The starting design is an antibody Fv that sits across strands and a helix of its target, the SsrA-binding protein from the Parcubacteria group.

Target: MKEYATNPKANFDYEILETVEAGLVLKGYEVKSIKTGKVSIKGSYVKIINGIPELIGATISPYQPSNMPETYDPQQTRKLLMSKKQINVLVGLSHSQGLTLIPLKLYENHHRVKLLVGVAKGKKKHDKRRSIKKKDLARARQRGITED

Starting design: VH: QVQLTESGPGLVAPSQSLSITCTVSGFSLNFYQVHWVRQPPGKGLEWLVVIDLLDMKTYNSALKSRLSISKDNSKSQVFLKMNSLQTDDTAMYYCARGSTMQYWGQGTTLTVSS VL: DIELTQSPATLSVTPGDSVSLSCRASQSVDYYLHWYQQKSHESPRLLIKYATTLESGIPSRFSGSGSGTDFTLSINSVETEDFGMYFCQQYYLLRATFGGGTKLEIK

Numbering is sequential along each chain; binder residues are marked VH or VL, and unmarked ones belong to the target. Every structure and effect on binding here is a computational prediction, not a measurement.

VH Gln33 and VH Ser99 hydrogen-bond to Glu18 and the backbone of Thr19, on a target strand. VH Leu53 and VH Leu54 cover a hydrophobic patch around Val20 and Val89. Salt bridges join VH Asp55 to Lys85 and VL Lys49 to Glu15, while VL tyrosines rest against Asn11, Ile16 and Lys105. Each mutant is compared with the baseline, the best design so far.

Should I expect VH glycine 98 to serine to boost binding?

Yes, a boost is predicted, and this mutant becomes the baseline. The glycine, in CDR-H3, only grazes Glu18, whereas serine hydrogen-bonds to it. A small hydroxyl probably suits the space beside this carboxylate.

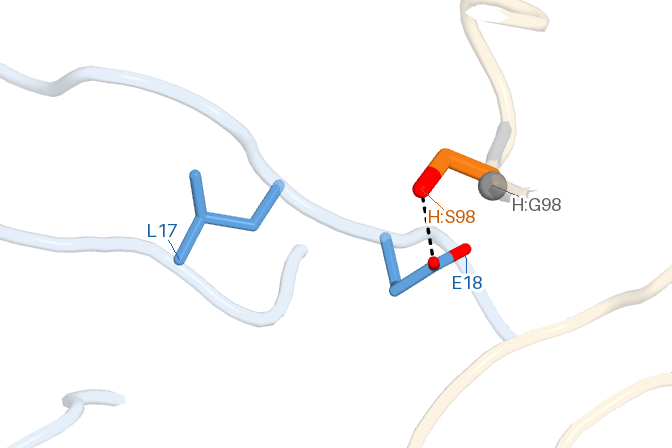
VH glycine 98 to serine, with the old residue gray, the new one orange, and target Leu17 and Glu18 blue. Dashes in these pictures mark polar contacts in a single prediction; the description keeps to bonds found in a majority of the models.

Would VH serine 99 to tyrosine, with VL aspartate 30 to tryptophan, tighten or loosen the grip on the target?

Loosen it greatly, by prediction, so the baseline stays. The serine hydrogen-bonds to Glu18 and Thr19, and the aspartate pairs with Lys105. The mutant cannot be placed reliably. Crowding at the strand or loss of the charge pair could be responsible.

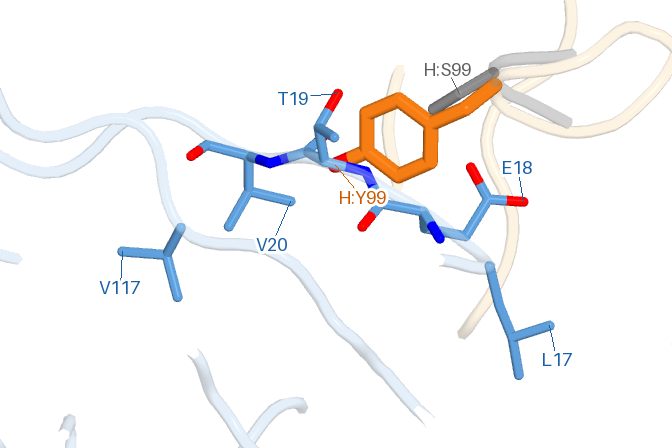
VH serine 99 to tyrosine, overlaid on the earlier pose beside target Leu17, Glu18, Thr19 and Val20.

Does VL lysine 49 to glutamate leave binding intact?

No, it severely impairs predicted binding and is dropped. This framework lysine forms a salt bridge with Glu15, while glutamate finds no lasting contact. The likely cause is that attraction gives way to repulsion between two acids.

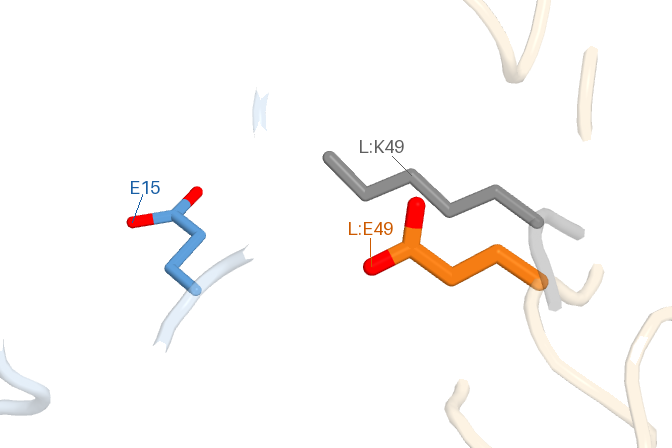
VL lysine 49 to glutamate beside target Glu15.

Imagine the baseline with VH leucine 54 to arginine, VH serine 98 to asparagine and VL tyrosine 92 to arginine. How would its affinity compare?

Predicted affinity is far lower, and none of the three is kept. The leucine lies against Val20, Gln86, Val89 and Leu90, the serine bonds to Glu18, and the tyrosine bonds to Glu3 and Lys105. A charge in the leucine's largely hydrophobic site seems unfavorable, but no dependable pose emerges to show what fails.

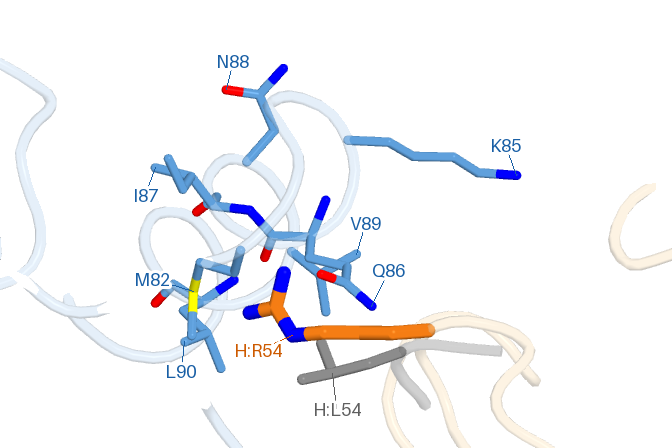
VH leucine 54 to arginine, overlaid on the earlier pose near target Met82, Lys85, Gln86, Val89 and Leu90.

Would the VH aspartate 52 to glutamate mutant bind less well than the baseline?

Yes, far less well in the prediction, so aspartate stays. It only brushes Thr19 and Val20, and the mutant's placement is uncertain, so contacts do not explain the drop. Since the charge is unchanged, CDR-H2 may lack room for the longer side chain.

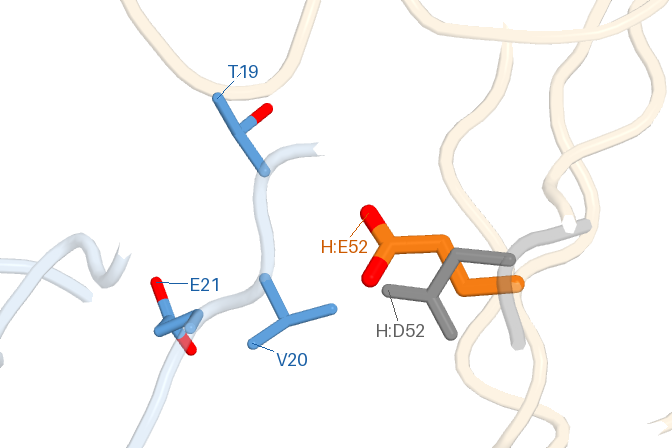
VH aspartate 52 to glutamate, overlaid on the earlier pose beside target Thr19, Val20 and Glu21.

Should I expect VH tyrosine 32 to arginine, with VL alanine 96 to glycine, to boost binding?

Yes, a large boost is predicted, and both enter the baseline. The tyrosine rests against Glu18; arginine keeps that contact and adds a salt bridge. Nearby, VH Phe31 now reaches Gln97. Neither residue at VL 96 holds a target contact, though glycine could alter how CDR-L3 settles. Either substitution might supply the gain.

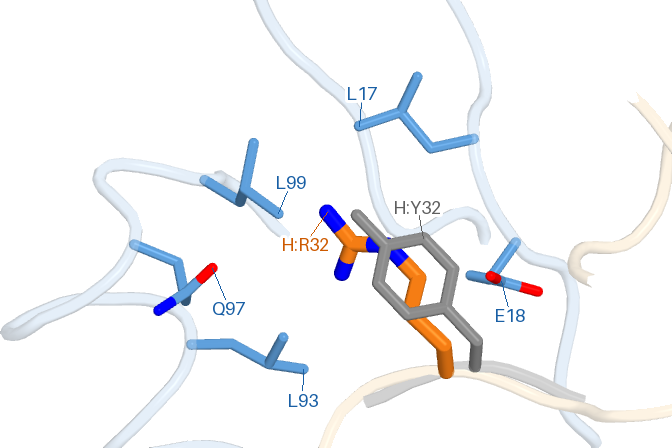
VH tyrosine 32 to arginine near target Leu17, Glu18, Leu93 and Gln97.

Would VH serine 99 to alanine, VL tyrosine 31 to phenylalanine and VL tyrosine 32 to phenylalanine tighten or loosen the grip?

Neither, by prediction, so the baseline stands. Alanine gives up the serine's side-chain hydrogen bonds, but its backbone still holds Glu18 and now bonds to the backbone of Leu17. The two rings keep their contacts with Asn11 and Leu116 and add Ile16 and Leu104. The three hydroxyls appear dispensable, or their loss is offset.

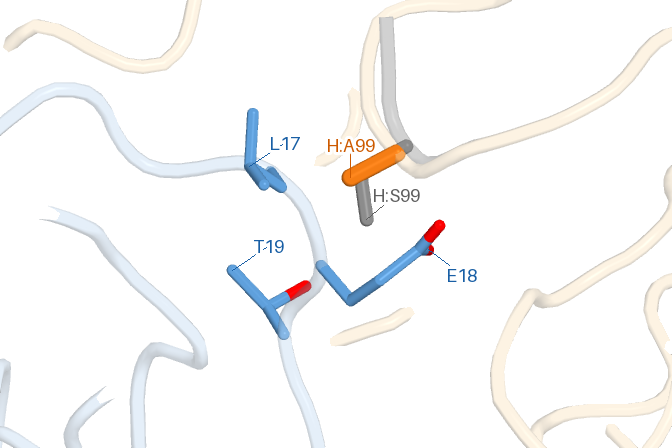
VH serine 99 to alanine beside target Leu17, Glu18 and Thr19.

Does combining VH arginine 32 to tyrosine, VH glutamine 33 to alanine and VH methionine 56 to glutamine leave binding intact?

Yes, predicted binding is essentially untouched, and the baseline is retained. Glu18 loses its salt bridge and its hydrogen bonds from VH Gln33 and VH Ser98. In exchange, the backbone of VH Ala33 bonds to Glu18, and VH Gln56 bonds to the backbone of Glu21. These may compensate, or the salt bridge may matter little.

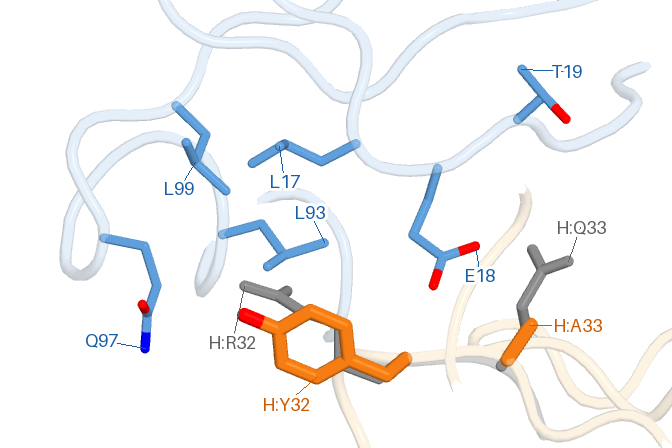
VH arginine 32 to tyrosine and VH glutamine 33 to alanine near target Glu18, Thr19 and Gln97.

Imagine a mutant differing only by VH glutamine 33 to proline, VL leucine 93 to tyrosine and VL leucine 94 to tyrosine. How would its affinity compare?

Computed affinity is much lower, and the mutant is discarded. The glutamine bonds to Glu18 and Thr19, VL Leu93 touches Met1 and Tyr107, and VL Leu94 nestles against Thr19, Val20, Glu21 and Leu116. Proline cannot donate a hydrogen bond and the tyrosines may be too bulky, but without a trustworthy pose these explanations remain guesses.

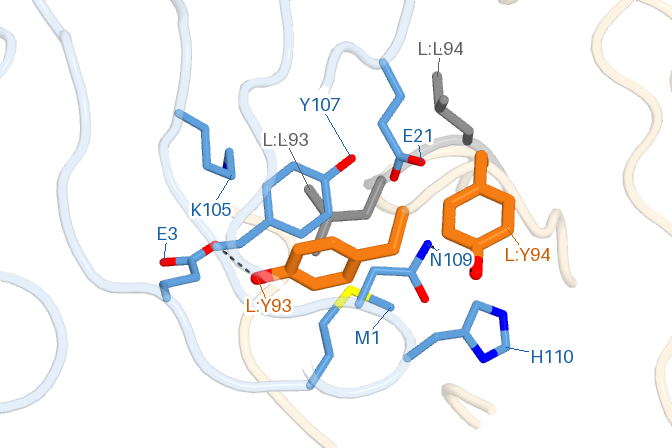
VL leucine 93 to tyrosine and VL leucine 94 to tyrosine near target Met1, Glu21, Lys105 and Tyr107.

Would a mutant with VH serine 99 to alanine and VL tyrosine 91 to phenylalanine bind less well?

No, it is expected to bind about as well, and the baseline holds. Alanine again relies on backbone bonds to Leu17 and Glu18 once the serine's hydroxyl is gone. Either ring at VL 91 merely skims Thr19, so that hydroxyl probably contributes little.

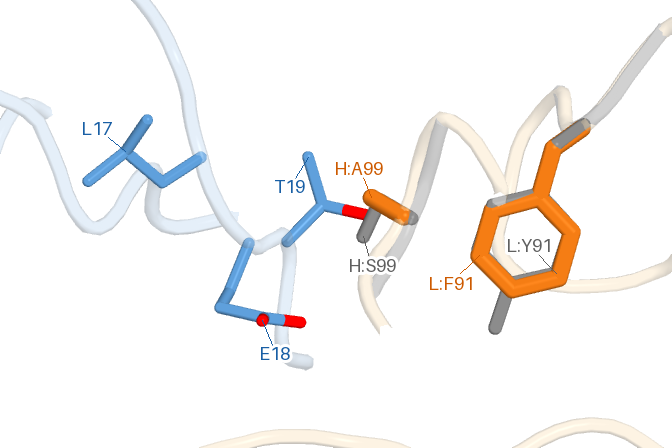
VH serine 99 to alanine and VL tyrosine 91 to phenylalanine beside target Leu17, Glu18 and Thr19.

Should I expect VH asparagine 30 to methionine, VH glutamine 33 to serine and VH serine 99 to alanine to boost binding?

Yes, a boost is predicted, and all three join the baseline. Methionine settles against Val89, which asparagine hardly reaches. VH Ser33 holds Glu18 through both backbone and side chain, giving up the glutamine's bond to Thr19, and VH Ala99 adds its backbone bond to Leu17. VH Arg32 loses its salt bridge. Because the alanine appears in two neutral mutants, the other substitutions seem likelier sources of the gain, though neither is tested alone.

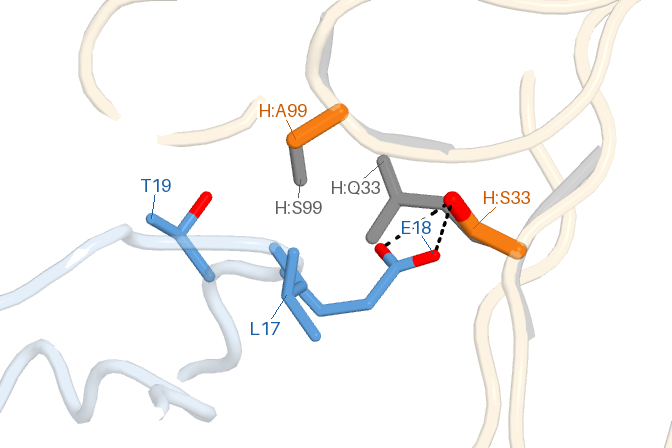
VH serine 99 to alanine and VH glutamine 33 to serine beside target Leu17, Glu18 and Thr19.

Would VL tyrosine 50 to leucine, with VL leucine 94 to tyrosine, tighten or loosen the grip?

Loosen it, as modelled, so neither is kept. VL Leu50 still touches Asn11 and Ile16 but cannot make the tyrosine's hydrogen bond to the Ile16 backbone. VL Tyr94 leaves the site formed by Thr19, Val20, Glu21 and Leu116 and meets only Met1, suggesting that the ring fits poorly. VH Ala99 also loses its hold on Glu18.

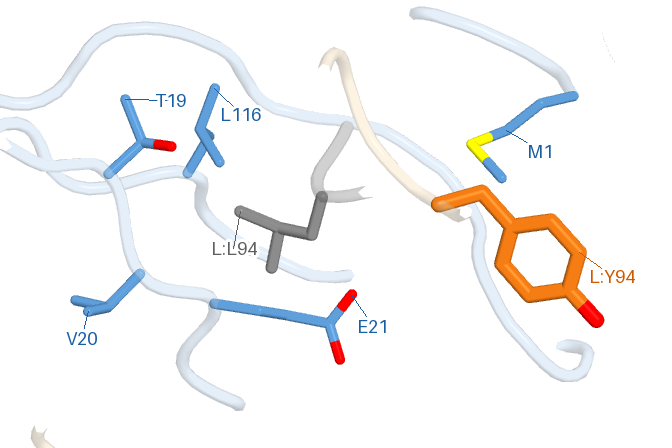
VL leucine 94 to tyrosine near target Met1, Thr19, Val20, Glu21 and Leu116.

Does combining VH phenylalanine 31 to valine, VH aspartate 52 to isoleucine and VH serine 98 to lysine leave binding intact?

No, predicted binding falls sharply, and the baseline remains. The phenylalanine spans Val89, Gly92, Leu93 and Gln97 on the helix, the aspartate grazes Val20, and the serine bonds to Glu18. Valine may cover too little and lysine may be too long, but the mutant has no well-defined pose, and VH 52 is already sensitive on its own.

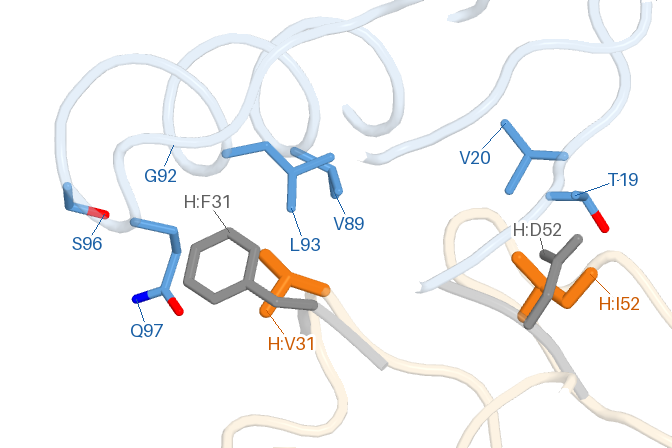
VH phenylalanine 31 to valine and VH aspartate 52 to isoleucine, overlaid on the earlier pose near target Val20, Val89, Leu93 and Gln97.

Imagine changing only VH arginine 32 to lysine. How would affinity compare?

Predicted affinity is comparable, and arginine stays. Arginine lies against Glu18, whereas lysine only brushes it and Leu17, and VH Ser98 loses its bond to Glu18. Neither contact seems essential in this baseline.

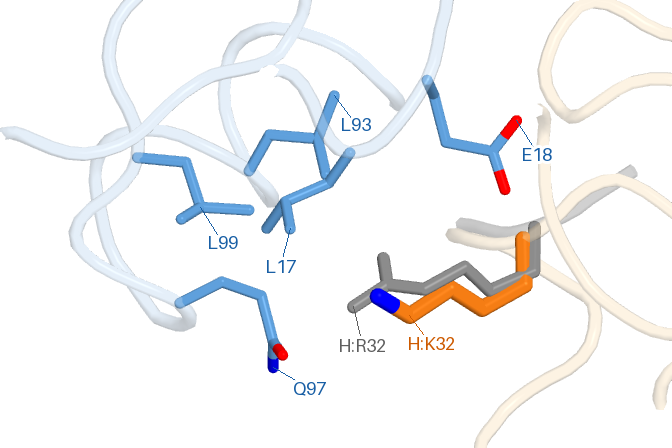
VH arginine 32 to lysine near target Leu17, Glu18, Leu93 and Gln97.

Would the VL tyrosine 31 to phenylalanine mutant bind less well than the baseline?

No, it is predicted to bind about as well, and tyrosine stays. Phenylalanine keeps the contact with Asn11 and adds Ile16, which suggests that the ring suffices without its hydroxyl.

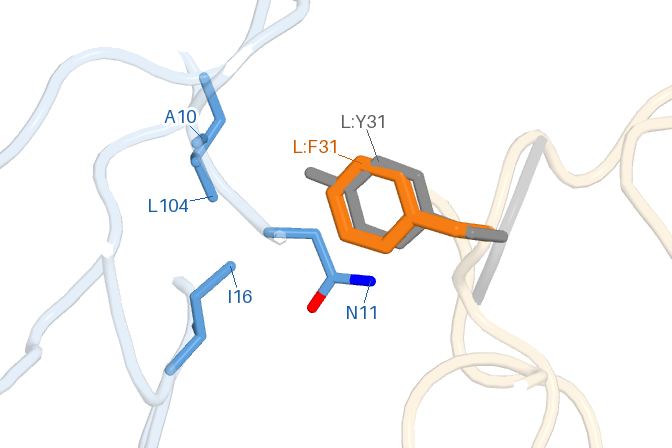
VL tyrosine 31 to phenylalanine near target Ala10, Asn11, Ile16 and Leu104.

Which design is best overall?

It carries VH asparagine 30 to methionine, VH tyrosine 32 to arginine, VH glutamine 33 to serine, VH glycine 98 to serine, VH serine 99 to alanine and VL alanine 96 to glycine. Its predicted binding is far better than the starting design's, and its interface is modelled with confidence.

Final design: VH: QVQLTESGPGLVAPSQSLSITCTVSGFSLMFRSVHWVRQPPGKGLEWLVVIDLLDMKTYNSALKSRLSISKDNSKSQVFLKMNSLQTDDTAMYYCARSATMQYWGQGTTLTVSS VL: DIELTQSPATLSVTPGDSVSLSCRASQSVDYYLHWYQQKSHESPRLLIKYATTLESGIPSRFSGSGSGTDFTLSINSVETEDFGMYFCQQYYLLRGTFGGGTKLEIK

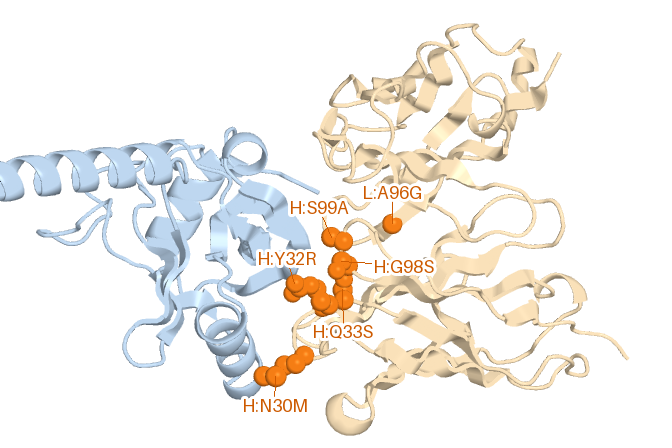
The whole final complex, with the target pale blue, the binder pale orange and side chains that differ from the start as orange spheres.

What does this target want from a binder?

The predictions favor small residues at VH 33, 98 and 99 that hydrogen-bond to the strand around Glu18 through hydroxyls or backbone. They favor hydrophobic side chains at VH 30, 31, 53 and 54 over Val20, Val89 and Leu93, and leucine at VL 94 against the strands. A positive charge at VL 49, facing Glu15, has the most direct support. The favored design also keeps aspartates at VH 55 and VL 30 opposite Lys85 and Lys105, hydrogen-bonding tyrosines at VL 50 and 92, and glycine at VL 96.

VH 32 tolerates lysine, and VL 31 tolerates phenylalanine. The predictions argue against an acid at VL 49 or lengthening VH Asp52. Less certainly, because these substitutions come in groups, they disfavor bulky residues at VH 98 or 99, proline at VH 33, arginine at VH 54 and tyrosine at VL 94.